Client: The target is the energy transducer TonB from Nitrospira.
Target sequence: MPSIRESIRLVNRPTPRAREAIVSRILHADYGWLAEMLFAKVEQSKRYPTFAKSRRWQGNVMLQAVIHEDGSISDITIVTPSGHSILDLDAVALLEQASPVQLKYPLGQSHVVVHIPIGYRLE
Starting nanobody, numbered straight along the chain: QVQLQESGGGLVQAGGSLRLSCAASGNLSSNSIMGWYRQAPGKEREFVAGITRRRSRYADSVKGRFTISRDNAKNTVYLQMNSLKPEDTAVYYCAAYDPDDGLDYWGQGTQVTVSS

The predicted pose of the binder on its target:
């Protein structure tokens, strides 16, 4: 499975203002620290829904969400469904449950829009 | 120790409406997923509708006709079924997935019969 860290992409990048400020914001604006926090929160709660497991349903859900400066997560939408509504709903619930995250660094803007893949695979 | 109890099933004419309720007893997390499945004779149990804290999804066959809603204060989920068709005839099961204990819970089912 691809890791959530590798798949989180910034959709709404901050606008640079000054060269010194640009360098400072770029160091935090890669959002690697945010990807790690989201990955940890999701993996801590992730379970395979039992009915989907019994039916051997698999798939990948791509979510979009808004992360706010206070760490709250809002506007969770399904960009690409897995093909099974119970997996899609589980993915949404995982992200709802992760809110709020404790931000290690400021976002540098009021919010960021992220794409978050969540995979469901059976061994 | 969550128990689910359905109510509201019955016999209705095609084009009619029914509202199913499912009350959860015990400590079901507010982050739980609740929903409805149905099983017609000779068919596999299929997803009808599900709801998280903020999002709902529907099977294609019921979109625009069925509405799921949730009252978190009562731990109750509802299924409003409008424009019912004979093809909607099935036993309807309430289900909940509680991520805090990792378990699925199922109700006993309620019969819905839609006559032509």
């Amino acid at each position: 499975m691809p890791s959530i860290r590798e798949s989180i992409r910034l959709v709404n990048r901050p606008t640079p203002r000054a060269r010194e400020a640009i360098v400072s914001r770029i160091l935090h604006a890669d959002y690697g620290w945010l990807a790690e926090m989201l990955f940890a929160k999701v993996e801590q709660s992730k379970r395979y829904p039992t009915f989907a497991k019994s039916r051997r349903w698999q798939g990948n859900v791509m979510l979009q969400a808004v992360i706010h400066e206070d760490g709250s997560i809002s506007d969770i939408t399904i960009v690409t469904p897995s093909g099974h509504s119970i997996l899609d709903l589980d993915a949404v619930a995982l992200l709802e449950q992760a809110s709020p995250v404790q931000l290690k660094y400021p976002l540098g803007q009021s919010h960021v829009v992220v794409h978050i893949p969540i995979g469901y695979r059976l061994e | 120790q969550v128990q689910l109890q359905e109510s509201g099933g019955g016999l209705v004419q095609a084009g009619g409406s029914l509202r199913l309720s499912c009350a959860a007893s015990g400590n079901l997390s507010s982050n739980s997923i609740m929903g409805w499945y149905r099983q017609a004779p000779g068919k596999e149990r299929e997803f009808v509708a599900g709801i998280t804290r903020r999002r709902s999804r529907y099977a294609d066959s019921v979109k625009g006709r069925f509405t799921i809603s949730r009252d978190n204060a009562k731990n109750t989920v509802y299924l409003q079924m409008n424009s019912l068709k004979p093809e909607d005839t099935a036993v309807y099961y309430c289900a909940a997935y509680d991520p805090d204990d990792g378990l699925d819970y199922w109700g006993q089912g309620t019969q819905v019969t839609v006559s032509s």
Every structure and every binding outcome we discuss is a model's output, and none of it has been measured. The first mutant carries R57->K. In the starting sequence, R57 in CDR2 packs on the target's I78 and L89 and forms a salt bridge with its D88. How would you characterise the effect on binding?

Consultant: Binding is predicted to improve, so this mutant becomes the parent sequence. K57 keeps the salt bridge with the target's D88 and the packing on I78 and L89, and adds packing on S85 and D88 and a hydrogen bond to S85. The likely reason is that lysine keeps the positive charge that D88 favours while also reaching a polar neighbour.

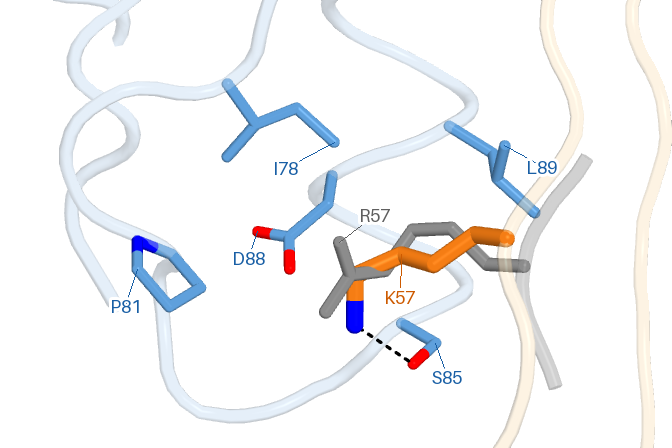
R57->K with the target's I78, P81, S85, D88 and L89; the old side chain is gray, the new one orange and the target's residues blue. Dashes in these pictures mark polar contacts in a single prediction; the text counts only contacts that most of the models share.

Client: Y97 in CDR3 packs on the target's P49 and D90. If we introduced Y97->N, should we expect the binder to improve?

Consultant: No, the model expects no meaningful change, and the parent sequence stays. N97 makes only slight contact with P49 and D90. Asparagine is smaller and lacks the aromatic ring, so the thinner contact makes sense; that it costs nothing suggests Y97 contributes little here.

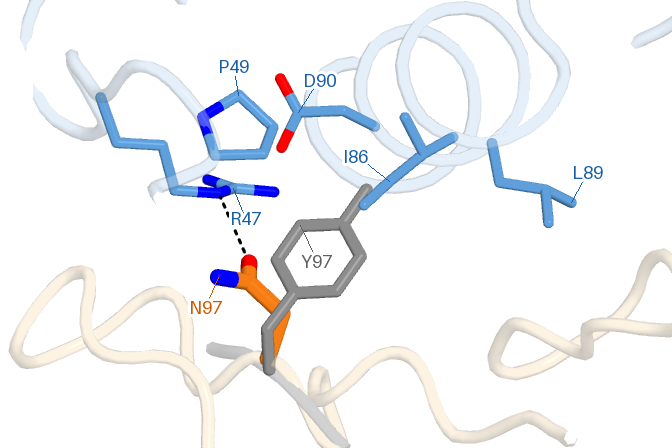
Y97->N with the target's R47, P49, I86, L89 and D90.

Client: Rate L103->I, also in CDR3. L103 only grazes the target's T50.

Consultant: Neutral, most likely, on the predictions, so the parent sequence is kept. I103 grazes T50 just as lightly. The two side chains are similar in size and both greasy, which probably explains the tie.

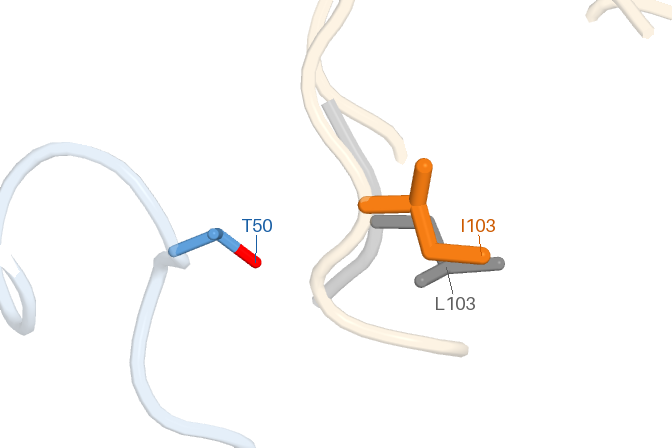
L103->I with the target's T50.

Client: Back to CDR2, with K57->Y. K57 now packs on the target's I78, S85, D88 and L89, hydrogen-bonds to S85 and pairs with D88. Does the substitution weaken or strengthen binding?

Consultant: It weakens it, by a wide margin in the predictions, and K57 stays in the parent sequence. The model finds no placement for this mutant that it trusts, so there are no new contacts to read. A plausible reason is charge: tyrosine has none to offer D88.

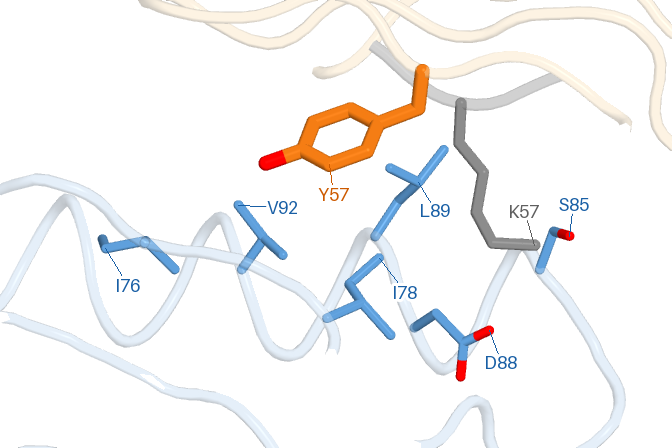
K57->Y with the target's I76, I78, S85, D88, L89 and V92.

Client: Next, R55->V in CDR2. The R55 side chain hydrogen-bonds to the backbone of the target's I76 and packs on V92. What is the effect?

Consultant: Binding is predicted to improve, and V55 joins K57 in the parent sequence. The hydrogen bond to I76 disappears while the packing on V92 remains. Valine probably suits V92 because both are small and greasy, though the contacts alone, one fewer than before, don't fully account for the gain.

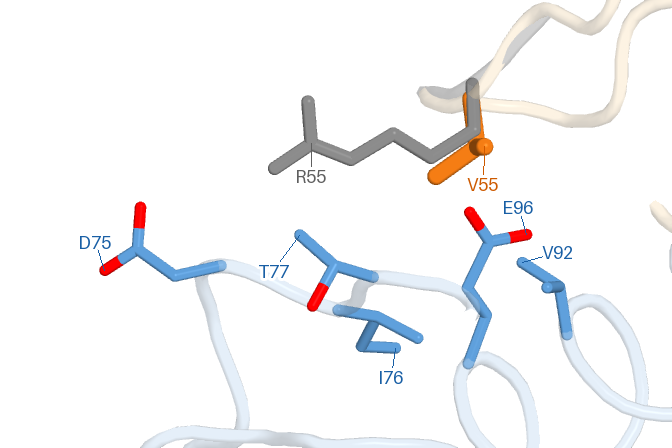
R55->V with the target's D75, I76, T77, V92 and E96.

Client: Consider a triple mutant: N31->W in CDR1, R54->K in CDR2 and Y97->E in CDR3. N31 packs on the target's Q97, the backbone of R54 hydrogen-bonds to E96, and Y97 packs on P49. Should we expect improvement?

Consultant: No meaningful change is expected, so the parent sequence stands. W31 packs on the target's E96 and Q97, and K54 keeps the backbone bond to E96. E97 still packs on P49 and gains a salt bridge with R47, but its negative charge also sits near the target's D90. That repulsion may offset the gain, though the three substitutions can't be separated.

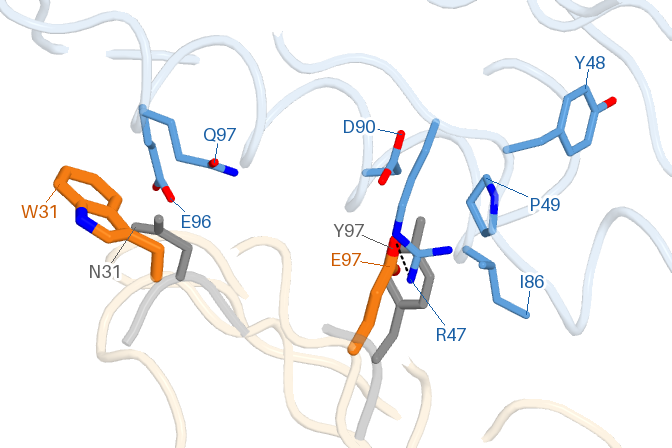
Y97->E and N31->W with the target's R47, Y48, P49, I86, D90, E96 and Q97.

Client: Rate another triple: I33->L in CDR1, R54->G in CDR2 and G102->H in CDR3. I33 packs on the target's L89, D90 and A93, while the backbones of R54 and G102 hydrogen-bond to E96 and T50 respectively.

Consultant: Harmful, most likely: the prediction is plainly worse, and the parent sequence is unchanged. L33 packs only on L89, H102 loses the bond to T50, and Y97 lets go of P49. G54 keeps its backbone bond to E96, and a few contacts appear elsewhere. The lost packing and hydrogen bond may explain the decline, but no single substitution can be blamed.

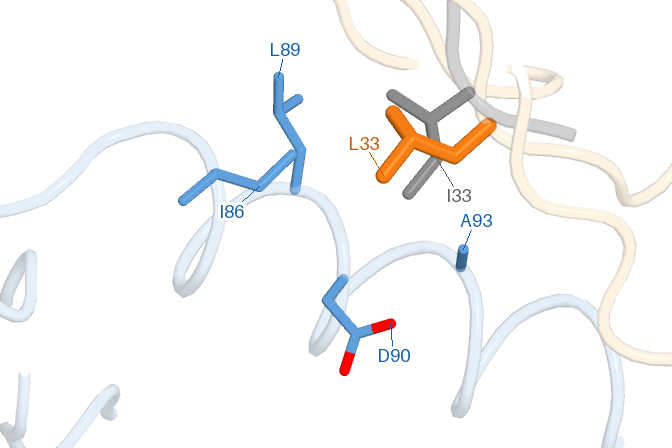
I33->L with the target's I86, L89, D90 and A93.

Client: Then N31->H in CDR1 with D100->T and L103->Y in CDR3. N31 packs on the target's Q97, D100 grazes Q97 and L103 grazes T50. Does this weaken or strengthen binding?

Consultant: Neither; predicted binding holds steady, and the parent sequence does too. H31 still packs on Q97, T100 brushes the target's R47 instead, and Y103 touches T50 as faintly as leucine did. With the contacts so little altered, a tie is unsurprising.

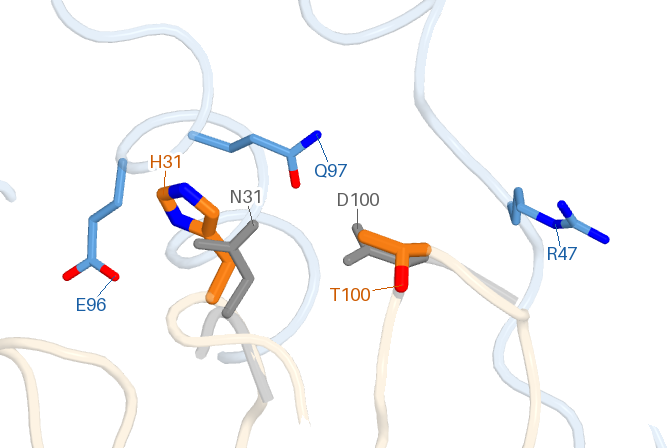
N31->H and D100->T with the target's R47, E96 and Q97.

Client: Three substitutions in CDR2 now: G50->R, T52->D and V55->Q. G50 lies lightly against the target's L89, T52 packs on L89 and V92 and hydrogen-bonds to E96, and V55 packs on V92. How does binding respond?

Consultant: It suffers badly in the predictions, so the parent sequence is retained. The model offers no reliable pose. One likely problem is D52, whose negative charge would face the target's E96, but the other two changes came with it and may share the fault.

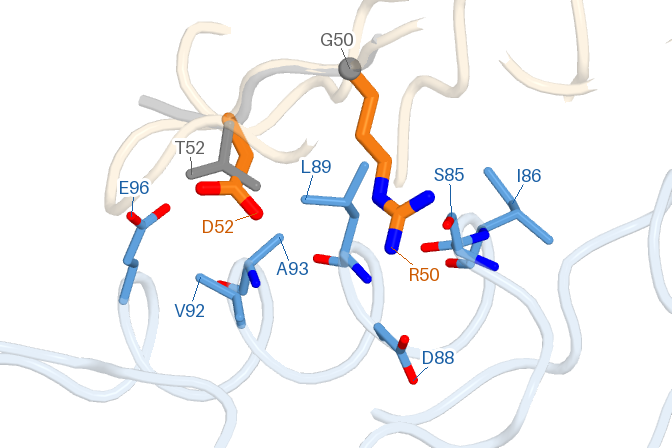
T52->D and G50->R, laid onto the earlier design's pose, with the target's S85, I86, D88, L89, V92, A93 and E96.

Client: If we introduced G50->I, K57->R and D104->Y together, should we expect a better binder? G50 touches L89 lightly, K57 holds the target's D88 and S85 and packs on I78 and L89, and D104 in CDR3 grazes T50 and F51.

Consultant: No, expect a steep decline; the parent sequence remains. Again the modelled complex is too uncertain to read contacts from. Arginine at 57 was present in the starting sequence, so it is an unlikely sole cause. Isoleucine is far bulkier than glycine and may crowd position 50, but D104->Y is equally untested alone.

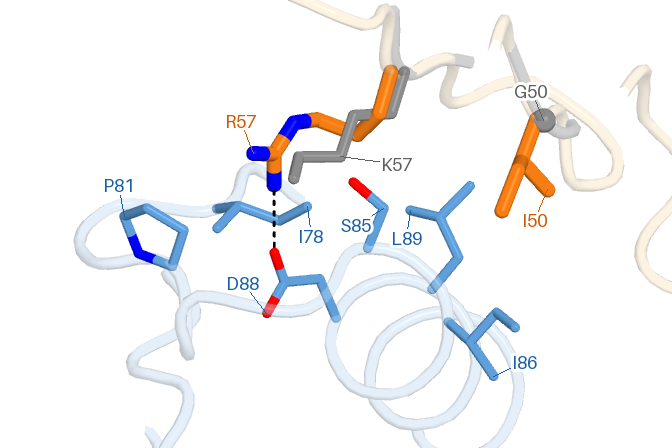
K57->R and G50->I with the target's I78, P81, S85, I86, D88 and L89.

Client: Rate I51->D in CDR2 with Y97->P and P99->A in CDR3. I51 lightly touches the target's L89, Y97 packs on P49, and P99 brushes R47, D90 and Q97.

Consultant: Strongly harmful, most likely, according to the model, and the parent sequence is kept. D51 still only brushes L89, P97 shifts to the target's I86, and A99 has no lasting contact. The binder's D98 also ends up near the target's D90, where like charges repel. A charged residue beside greasy L89 may hurt too, but the trio hides which change matters most.

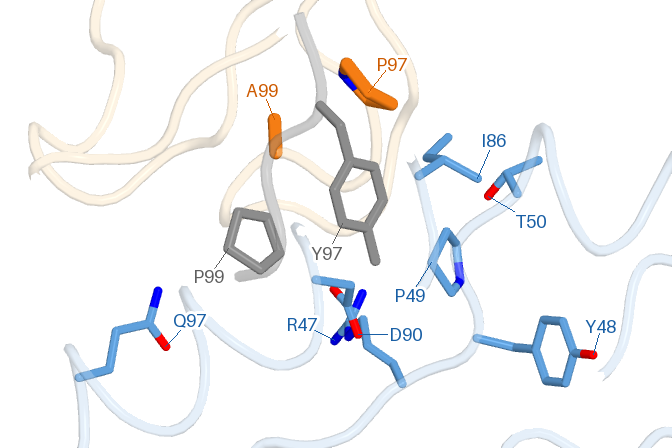
Y97->P and P99->A with the target's R47, Y48, P49, T50, I86, D90 and Q97.

Client: Does G50->L with T52->D and R53->I, all in CDR2, weaken or strengthen binding? G50 lightly touches L89, T52 packs on L89 and V92 and bonds to E96, and the backbone of R53 hydrogen-bonds to the target's E96.

Consultant: It weakens it, and the predicted drop is large, so the parent sequence stays in place. No dependable pose emerges. Aspartate near E96 is again a reasonable suspect, and I53 gives up a positive charge close to that same glutamate. The bulkier residue at 50 can't be ruled out either.

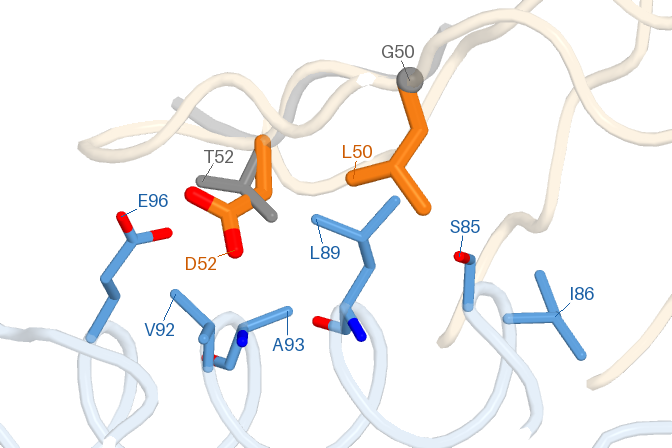
T52->D and G50->L, laid onto the earlier design's pose, with the target's S85, I86, L89, V92, A93 and E96.

Client: What about N31->Y, G50->V and Y97->Q? N31 packs on the target's Q97, G50 touches L89 lightly, and Y97 packs on P49.

Consultant: Binding is predicted to suffer severely, and the parent sequence carries on. The new contacts can't be read with confidence. Positions 31 and 97 each accepted other replacements without loss, which points suspicion at the added bulk of V50, though this mutant doesn't prove it.

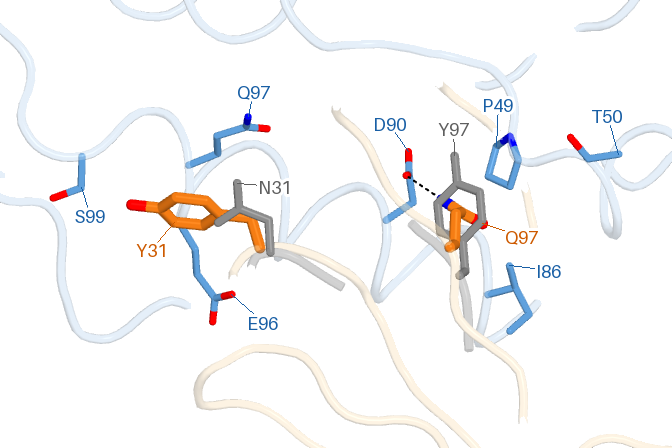
Y97->Q and N31->Y with the target's P49, T50, I86, D90, E96, Q97 and S99.

Client: A single substitution in CDR3: D100->A. D100 only skims the target's Q97. Should we expect improvement?

Consultant: No, the predictions show no meaningful change, and the parent sequence holds. A100 has no steady contact with the target. T52 gains packing on A93 while K57 loses its packing on D88. Little was resting on D100, which probably explains the tie.

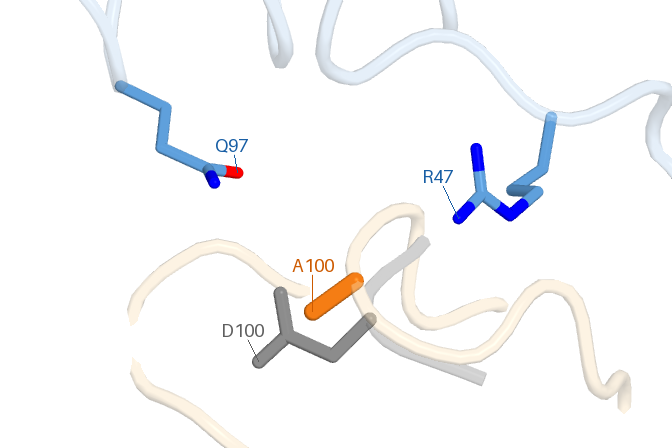
D100->A with the target's R47 and Q97.

Client: Rate S30->R in CDR1, where S30 has no steady contact with the target.

Consultant: Neutral, most likely, by the model's reckoning, so the parent sequence is unchanged. R30 finds no steady partner either. A charge that meets nothing would be expected to do little.

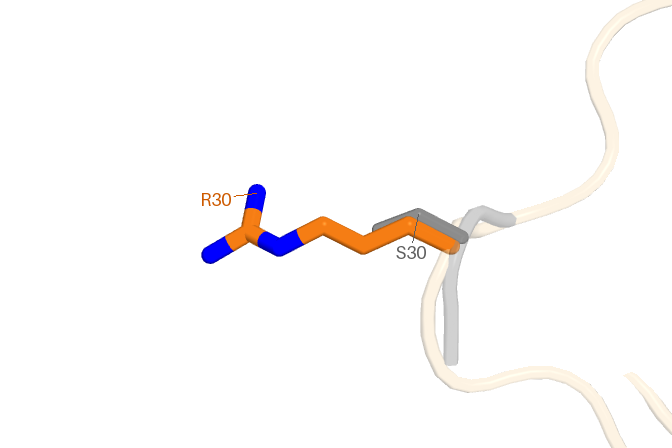
S30->R, with no target residue close enough to be drawn.

Client: Does D100->K weaken or strengthen binding, given that D100 barely meets the target's Q97?

Consultant: Neither; it's predicted to be steady, and the parent sequence remains as it was. The backbone of K100 hydrogen-bonds to the target's R47, and G102 and T52 also gain contacts. The contacts don't explain why these additions bring no benefit.

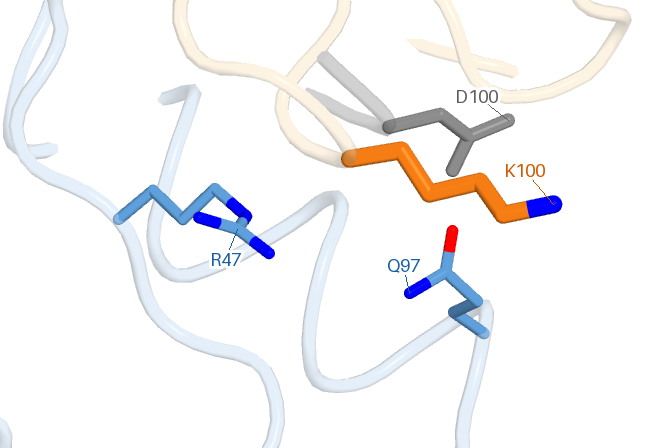
D100->K with the target's R47 and Q97.

Client: Now S30->R and N31->S in CDR1 with T52->V in CDR2. S30 touches nothing steadily, N31 packs on the target's Q97, and T52 packs on L89 and V92 and hydrogen-bonds to E96. What is the effect?

Consultant: Binding is predicted to improve, and all three substitutions enter the parent sequence. R30 forms a salt bridge with the target's E96, S31 packs on E96 and Q97 and its side chain bonds to the backbone of Q97, and V52 packs on L89, V92 and A93. The backbone bonds from R53 and R54 to E96 are lost. Opposite charges at E96 and a greasier contact at 52 probably help, but S30->R alone did nothing, so the credit belongs to the combination.

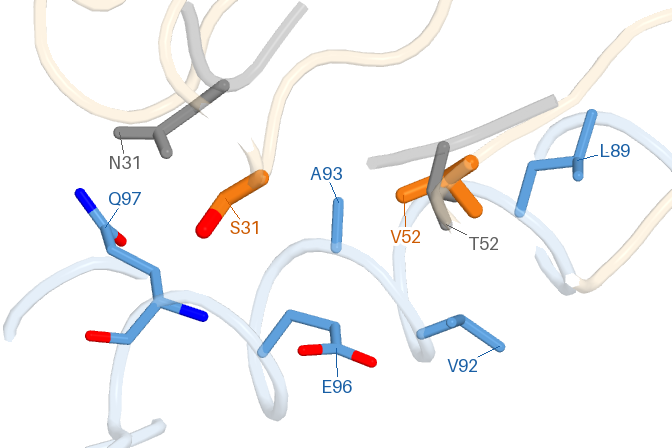
T52->V and N31->S with the target's L89, V92, A93, E96 and Q97.

Client: In this new parent, L103 makes no steady contact with the target. If we introduced L103->V, should we expect the binder to improve?

Consultant: No, expect no meaningful change on the predictions; the parent sequence stays. V103 makes no steady contact either, so swapping one greasy side chain for another has little to act on.

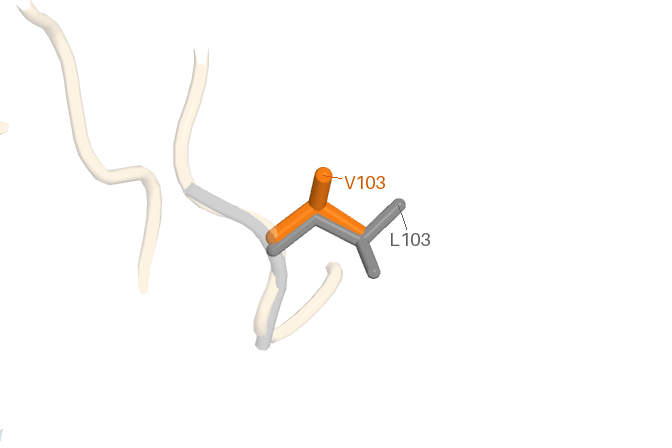
L103->V, with no target residue close enough to be drawn.

Client: Which sequence comes out best overall?

Consultant: The one carrying R30, S31, V52, V55 and K57, which is predicted to bind far better than the starting sequence.
Best design: QVQLQESGGGLVQAGGSLRLSCAASGNLSRSSIMGWYRQAPGKEREFVAGIVRRVSKYADSVKGRFTISRDNAKNTVYLQMNSLKPEDTAVYYCAAYDPDDGLDYWGQGTQVTVSS

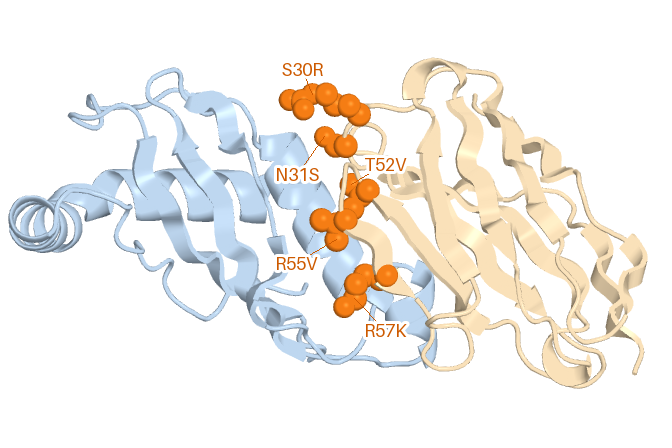
The whole final complex, with the target pale blue, the binder pale orange and the side chains that differ from the start as orange spheres.

Client: So what does this target want from a binder?

Consultant: The predictions favour a greasy centre ringed by positive charge. In the centre, V52 and V55 pack on the target's V92, with V52 also meeting L89 and A93, while I33 and F47 pack on L89. Small or medium greasy side chains suit these positions. Around them, position 57 needs a positive charge for D88: lysine is favoured over arginine, and tyrosine alone is predicted to be very costly. R53 and R30 answer the target's E96, although R30 helps only in company, and S31 adds a polar contact with Q97. In the framework, E44 pairs with the target's R55 and Y37 packs on F51 and I86; neither was varied, so their importance is inferred from contacts alone.

Keep glycine at 50, since every larger residue there came with a large predicted loss, though always alongside other changes. Avoid aspartate at 52, near E96, with the same reservation, and be wary of it at 51. Positions 100 and 103 tolerate varied replacements, and 97 tolerates asparagine, so the predictions favour spending effort on CDR2 and its CDR1 neighbours first.